# Side-chain changes in a nanobody against an alphaproteobacterial thioesterase

The starting design was a 118-residue nanobody (VHH), modelled against a thioesterase domain-containing protein from Alphaproteobacteria, possibly a single domain of it. All structures and binding effects described here were computed, not measured.

Target sequence: MSNSLPPFDPSEAAKFFFKHGHSGWLGLRYSAHADNWVELELPWREDLLGEPERAVLASGPIVSLMDMASGMSIWQAKGTFTPIATLDLRVDYQRPARERSAVWGRVECYRTTRSAAFVRGIAHDGDLDDPVAHVAGVFMTIDRDPRQGKVPAGQDAEGSQPGTGDA

Starting nanobody: QVQLVESGGGLVRPGGSLRLSCAASGSTSSIYAMGWYRQAPGKQRELVARIFKSGSTDYADSVKGRFTISRDNAKNAVYLQMNSLKPEDTAVYYCNARVDGPPPDRYWGQGTQVTVSS

Predicted starting complex, target first:
């Protein structure tokens, strides 16, 4: 049963995804996970600020944080890596993050079907009861080839994320 | 700077209990979360329990109902009450503190061994 497919581990996957590319340049880090959610950290950096007068992280990097956390939550829920593509990701900002604070993205995959996965989560800055943003999303999942389902190298998962040039 | 000192680890039989303590010293007013992670041989650290400044708590699914995190603000300390311990709880337990500020940072204790064995 388990011998043919190694289980997905968000902490191991983070080592591959965050070495290179957009996620690596943002400085995303693994934070924590449970059976039904993944949490990533976006560290505060001066070059990621939105407004010059305020030392708060811009919304663009936070959307990227939430998109990556959503993808990882889906792989955790499925127990294996599979190609996915973002169909819809809505980030509803409630307030700015605290000045000079990191932002964490915690996302749960709460439903999967043969071809889709549904996520919900929050962006927070250290108070789970007063989040910076709420997120909901839908991802297309690709039917498994009998030889797919092994935990691949992290670079393979980058091809299942939305392109950097989309709207 | 924040320094964290853990205590309370040890050897216990399955079904037993332990209480871990972590005292924070230094610039503790900037701490926004404290908690416990654990690491078993060959595995990465995983979150066990976390308490935020707001009072919100967070637990790994594998410990819910068995472990309780609590905080004593006067002592700048957090505690992890571990009941109904199982062999799979065997690990080094690390206290963690998260601080706000430029830059935001994370501080770790030295770790305390918990071994659950008959």
């Amino acid at each position: 049963m388990s011998n043919s497919l190694p289980p997905f581990d968000p902490s191991e996957a983070a080592k591959f995804f965050f070495k290179h590319g957009h996620s690596g340049w943002l400085g995303l880090r693994y934070s924590a996970h449970a059976d039904n959610w993944v949490e990533l950290e976006l560290p505060w950096r001066e070059d990621l600020l939105g407004e010059p007068e305020r030392a708060v992280l811009a919304s663009g990097p936070i959307v990227s944080l939430m998109d990556m956390a959503s993808g990882m939550s889906i792989w955790q829920a499925k127990g294996t890596f599979t190609p996915i593509a973002t169909l819809d990701l809505r980030v509803d900002y409630q307030r700015p993050a605290r000045e000079r604070s990191a932002v964490w993205g915690r996302v749960e995959c709460y439903r999967t079907t043969r071809s889709a996965a549904f996520v919900r989560g929050i962006a927070h800055d250290g108070d789970l009861d007063d989040p910076v943003a709420h997120v909901a999303g839908v991802f297309m999942t690709i039917d498994r080839d009998p030889r797919q389902g092994k935990v691949p190298a992290g670079q393979d998962a980058e091809g299942s994320q939305p392109g950097t040039g989309d709207a | 700077q924040v320094q964290l000192v853990e205590s309370g680890g040890g050897l216990v039989r399955p079904g037993g209990s332990l209480r871990l303590s972590c005292a924070a010293s230094g610039s503790t007013s900037s701490i926004y979360a404290m908690g416990w992670y654990r690491q078993a041989p060959g595995k990465q650290r995983e979150l066990v329990a976390r308490i935020f400044k707001s009072g919100s708590t967070d637990y790994a699914d594998s410990v819910k109902g068995r472990f309780t995190i609590s905080r004593d603000n006067a002592k700048n300390a957090v505690y992890l009450q571990m009941n109904s311990l199982k062999p799979e709880d065997t690990a080094v337990y690390y206290c963690n503190a998260r601080v706000d500020g430029p830059p935001p940072d994370r501080y770790w204790g030295q770790g305390t061994q918990v071994t659950v064995s008959s």

Numbering is sequential along each chain, not by an antibody scheme. The nanobody lay across several target strands and adjoining loops. In CDR2, Phe52 packed on target His124, Gly126 and Leu128, while Arg50 and Asp58 formed salt bridges with target Glu39 and Arg106, respectively. In CDR3, Pro104 rested on target Trp44 and Ala102, and the binder's own Arg106 paired with target Glu41 but lay near the like-charged Arg29.

Each variant was compared with the parent sequence, meaning the best design up to that point.

## Ser56Tyr and Pro104Ile

Under Ser56Tyr and Pro104Ile, predicted affinity went down. Ser56 had hydrogen-bonded to target Asp129, and Pro104 had packed on target Trp44 and Ala102. The variant had no reliable pose, so neither change could be singled out.

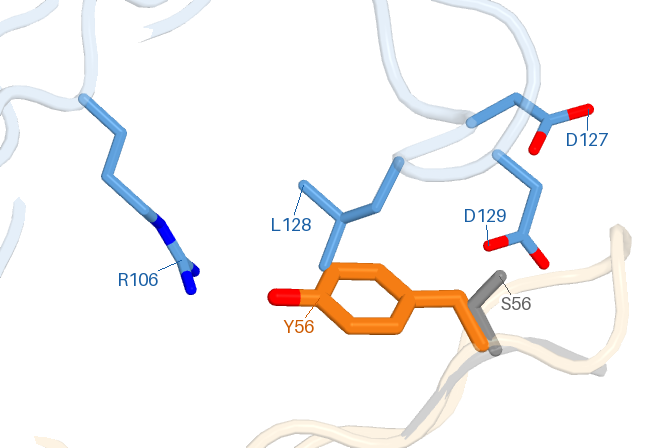
Ser56Tyr overlaid on the parent pose near target Asp127, Leu128 and Asp129, with the old side chain gray, the new one orange and target residues blue. Here and below, any dashes link polar atoms that lie close in one sampled model; a bond that most other predictions lack is treated as absent in the text.

## Tyr32Trp and Asp100Trp

With Tyr32Trp and Asp100Trp, the binder was expected to bind far less tightly. Tyr32, in CDR1, had only grazed the target, while Asp100, in CDR3, had formed a salt bridge with target Arg98. Tryptophan cannot pair charges and may have crowded either site, but the model settled on no clear pose.

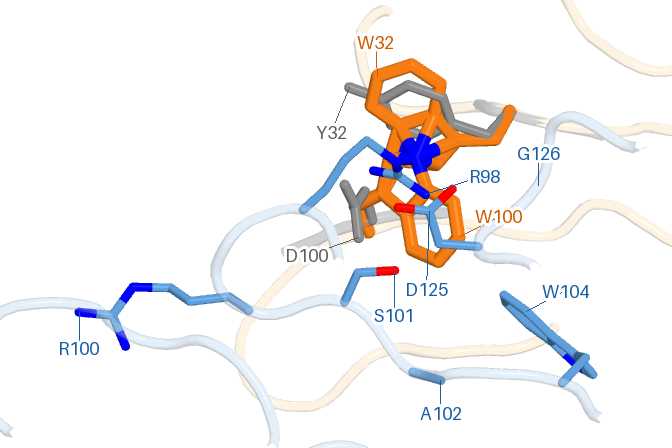
Tyr32Trp and Asp100Trp overlaid on the parent pose near target Arg98, Arg100 and Trp104.

## Asp58Pro and Pro104Arg

The Asp58Pro and Pro104Arg variant was modelled to associate much less readily, and its placement was uncertain. Proline removed the charge that had paired with target Arg106, and arginine put a long, charged chain where a compact ring had met target Trp44. Either could have been costly.

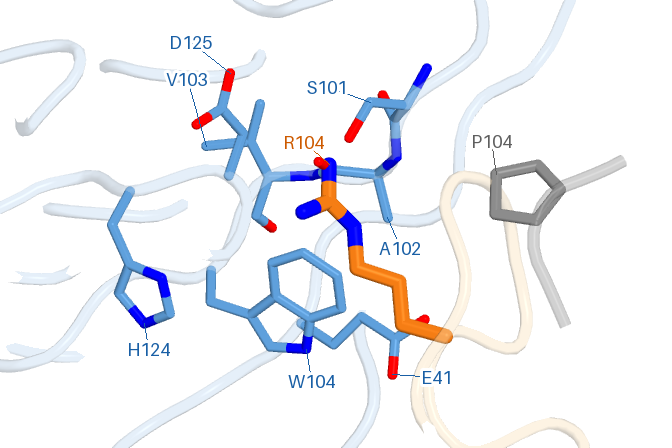
Pro104Arg overlaid on the parent pose near target Glu41, Ala102 and Trp104.

## Phe52Leu and Gly101Tyr

Under Phe52Leu and Gly101Tyr, predicted affinity fell sharply. Phe52 had covered target His124, Gly126 and Leu128, whereas Gly101 had just brushed target Arg100. Lost aromatic packing or added CDR3 bulk might explain this, though no dependable pose emerged.

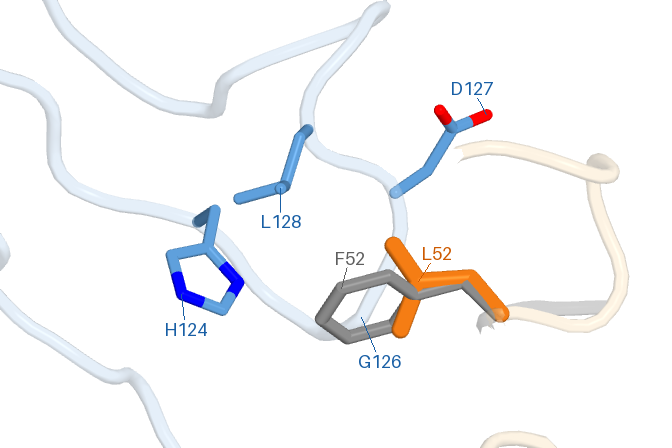
Phe52Leu overlaid on the parent pose near target His124, Gly126 and Leu128.

## Gly101Glu

With Gly101Glu alone, the binder was expected to bind more tightly, and the change was carried forward. The glutamate made no lasting target contact, so its effect was probably indirect. Ser54 gained a hydrogen bond to the backbone of target Gly126, and Ser56 lost its bond to target Asp129. Two like-charge approaches also disappeared: binder Asp61 to target Asp35, and binder Arg106 to target Arg29.

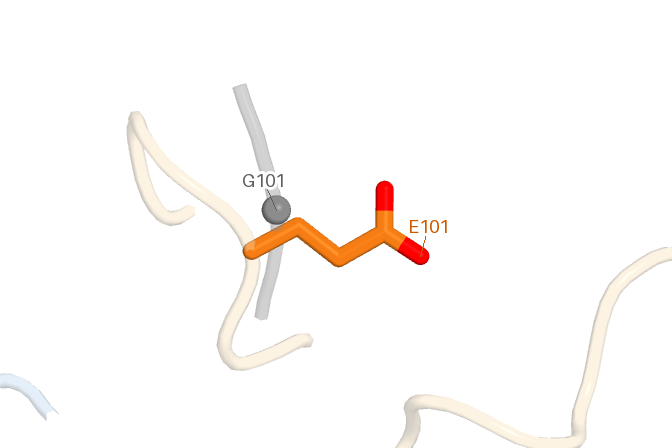
Gly101Glu with the parent overlaid on the new pose, and no target residue near enough to draw.

## Ser56Arg and Asp100Trp

The Ser56Arg and Asp100Trp variant was modelled to associate far less readily, without a trustworthy pose. In the parent, Ser56 had bonded to the backbone of target Leu128, and Asp100 to target Ser101. Both variants carrying Trp100 had now fared badly, casting suspicion on it without isolating it.

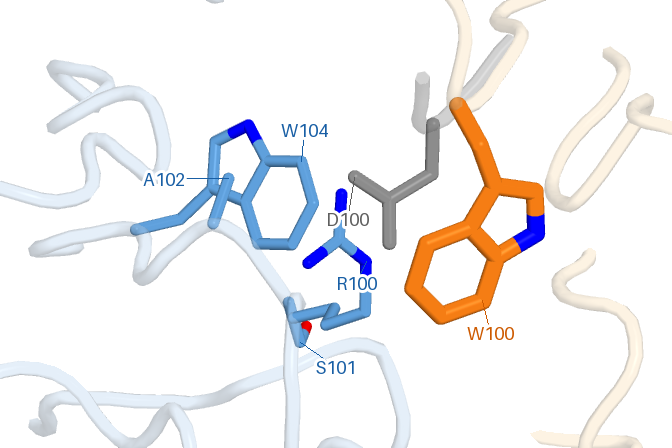
Asp100Trp overlaid on the parent pose near target Arg100, Ser101 and Trp104.

## Ser56Arg and Arg106Ile

Under Ser56Arg and Arg106Ile, predicted affinity rose greatly, and this variant became the parent sequence. Arg56 traded serine's contacts with target Leu128 for a salt bridge with Asp127. Binder Arg106 had scarcely reached target Tyr30 and Ser31, whereas Ile106 packed on target Arg29, whose hydrocarbon stem can suit an uncharged neighbour.

The pose shifted, and Tyr32 gave up its hydrogen bond to target Trp104 for bonds to Arg29 and Glu41. The gain could not be divided between the two changes.

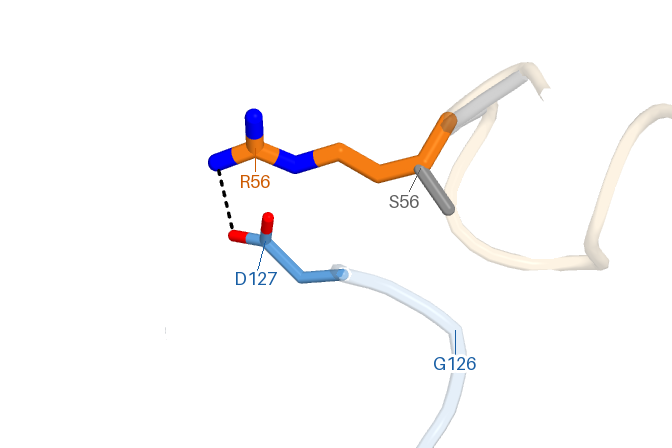
Ser56Arg near target Gly126 and Asp127, with the parent overlaid on the new pose.

## Phe52Thr and Asp58Glu

With Phe52Thr and Asp58Glu, the binder was expected to bind much less tightly. Phe52 had packed on target Trp104 and Gly126, but the small threonine hardly reached Gly126. Glu58 kept aspartate's contacts, including the salt bridge to target Arg106, making lost packing the likelier cause.

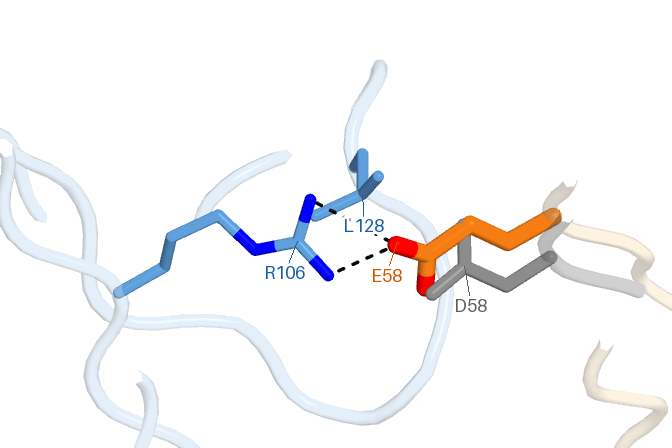
Asp58Glu beside target Arg106 and Leu128.

## Asp58Ser and Ile106Leu

The Asp58Ser and Ile106Leu variant was modelled to associate far less readily and could not be placed with confidence. Serine lacked the charge to pair with target Arg106, and leucine altered the shape that had met target Arg29. The lost charge was the more drastic difference, but was not tested alone.

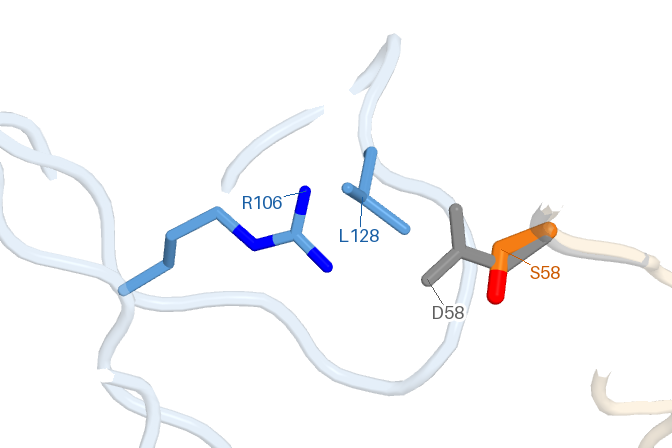
Asp58Ser overlaid on the parent pose beside target Arg106 and Leu128.

## Phe52Leu

Under Phe52Leu alone, predicted affinity went down. Leucine still packed on target Trp104 and Gly126, so the flat aromatic ring probably fitted that surface better than a branched chain. Binder Arg56 also came close to the like-charged target Arg98.

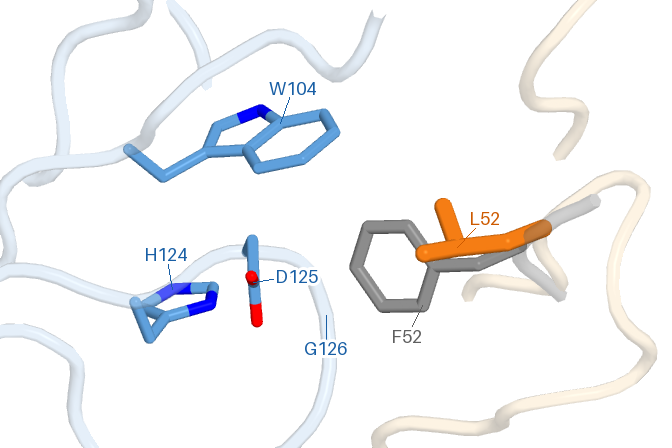
Phe52Leu among target Trp104, His124, Asp125 and Gly126.

## Arg56Ser and Pro104Gly

With Arg56Ser and Pro104Gly, the binder was expected to bind far less tightly. Ser56 replaced the salt bridge to target Asp127 with hydrogen bonds to Asp127 and the Leu128 backbone. Pro104 had packed on target Pro43 and bonded through its backbone to Arg29, whereas glycine made only glancing contact. The pose moved, and Tyr32 lost its bond to target Arg29. A floppier CDR3 may have contributed.

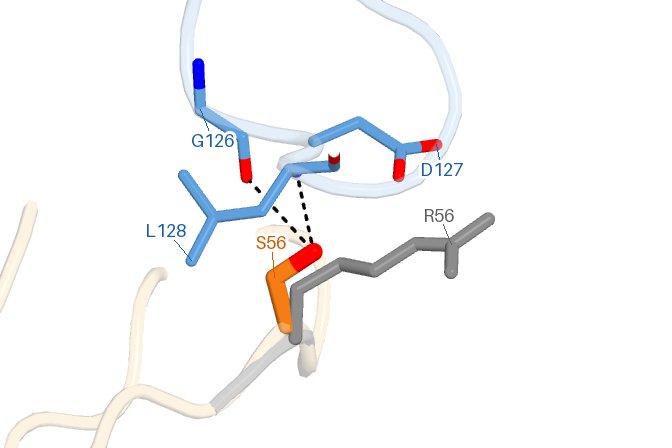
Arg56Ser near target Gly126, Asp127 and Leu128, with the parent overlaid on the new pose.

## Tyr32Asn and Arg56Tyr

The Tyr32Asn and Arg56Tyr variant was modelled to associate more readily, and both changes were kept. The smaller Asn32 retained a hydrogen bond to target Glu41 and packing on Trp104, but lost the bond to Arg29 and some other packing. Tyr56 gave up the salt bridge and lay along target Asp127, Leu128 and Asp129, while Ser54 bonded to the target Gly126 backbone. Neither change could be credited alone.

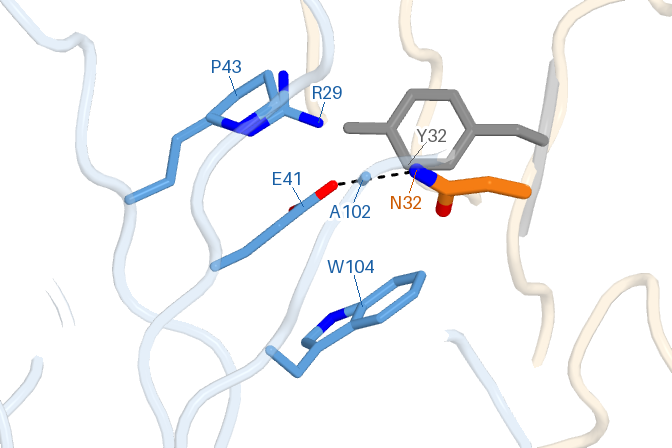
Tyr32Asn near target Arg29, Glu41 and Trp104.

## Tyr56Asn

Under Tyr56Asn, predicted affinity held about steady, and the parent sequence stayed. Asparagine packed on target Gly126 and Asp127 rather than along Asp127 to Asp129. Ser54 lost its backbone partner, while Asp58 regained packing on target Leu128. The tyrosine ring thus appeared dispensable.

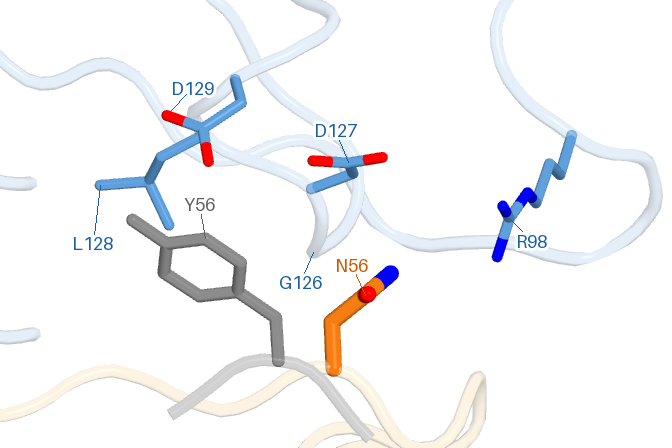
Tyr56Asn beside target Arg98 and the Gly126 to Asp129 loop.

## Val99Tyr and Asp105Glu

With Val99Tyr and Asp105Glu, the binder was expected to bind about as tightly, and neither change was kept. Both original CDR3 residues had bonded through their backbones to target Arg29, which their replacements only skimmed. Asn32 also lost its bond to target Glu41. The contacts did not explain why these losses cost so little.

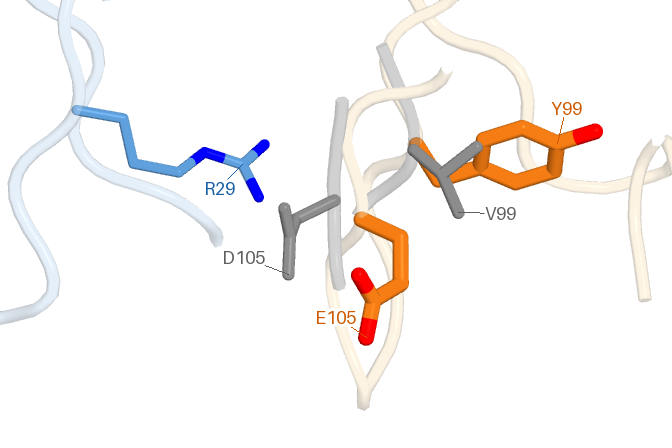
Val99Tyr and Asp105Glu beside target Arg29.

## Ser54His and Asp105Glu

The Ser54His and Asp105Glu variant was modelled to associate about as readily as the parent sequence, which was retained. His54 exchanged serine's bond to target Gly126 for packing on target Arg98, and Glu105 kept the backbone bond to target Arg29. Tyr56 left target Leu128 and Asp129 for Arg98 and Gly126, so gains and losses may have cancelled.

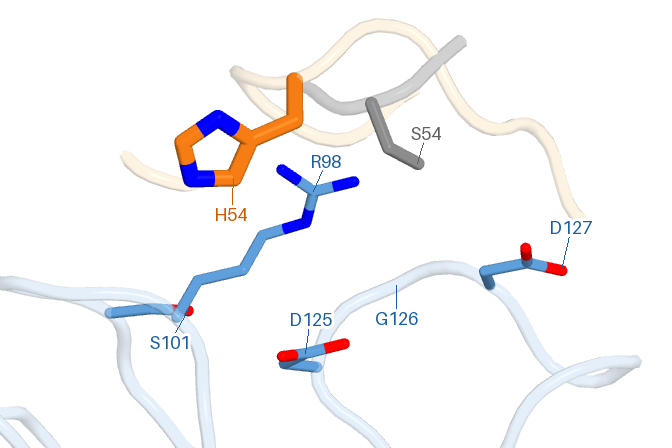
Ser54His near target Arg98, Gly126 and Asp127.

## The final design and what the target favors

The best design carried Tyr32Asn, Ser56Tyr, Gly101Glu and Arg106Ile. It had a confidently modelled interface and was predicted to bind far better than the start.

Final nanobody: QVQLVESGGGLVRPGGSLRLSCAASGSTSSINAMGWYRQAPGKQRELVARIFKSGYTDYADSVKGRFTISRDNAKNAVYLQMNSLKPEDTAVYYCNARVDEPPPDIYWGQGTQVTVSS

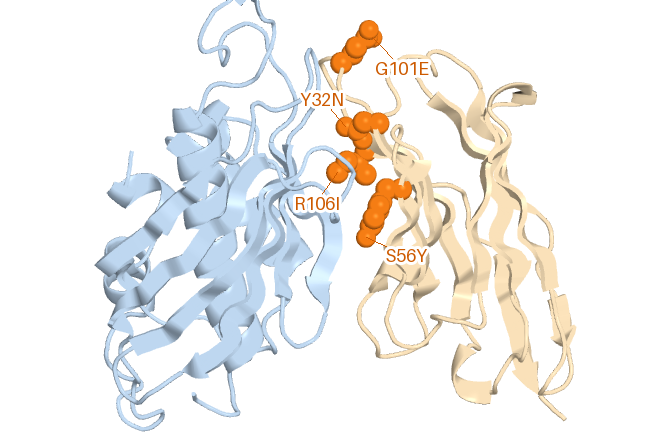
The final complex, with the target pale blue, the binder pale orange and side chains that differ from the start as orange spheres.

The predictions favored an aromatic ring at binder position 52, against target Trp104, His124 and Gly126. Beside it, binder Arg50 and Asp58 matched the charges of target Glu39 and Arg106. Position 50 was never varied, and changes at 58 fared badly but always had a companion change.

Target Arg29 and Glu41 formed a second anchor, met by uncharged Ile106, the CDR3 backbone, a salt bridge from binder Arg98 and a hydrogen bond from Asn32. Glutamate was preferred to glycine at binder position 101, despite making no steady contact. Position 56 accepted tyrosine or asparagine, and positions 54, 99 and 105 tolerated the changes tried.

The predictions argued most directly against replacing Phe52 with a smaller, non-aromatic side chain. On the weaker evidence of paired changes, they also disfavored removing the acid at 58, replacing Pro104, and placing tryptophan at 100.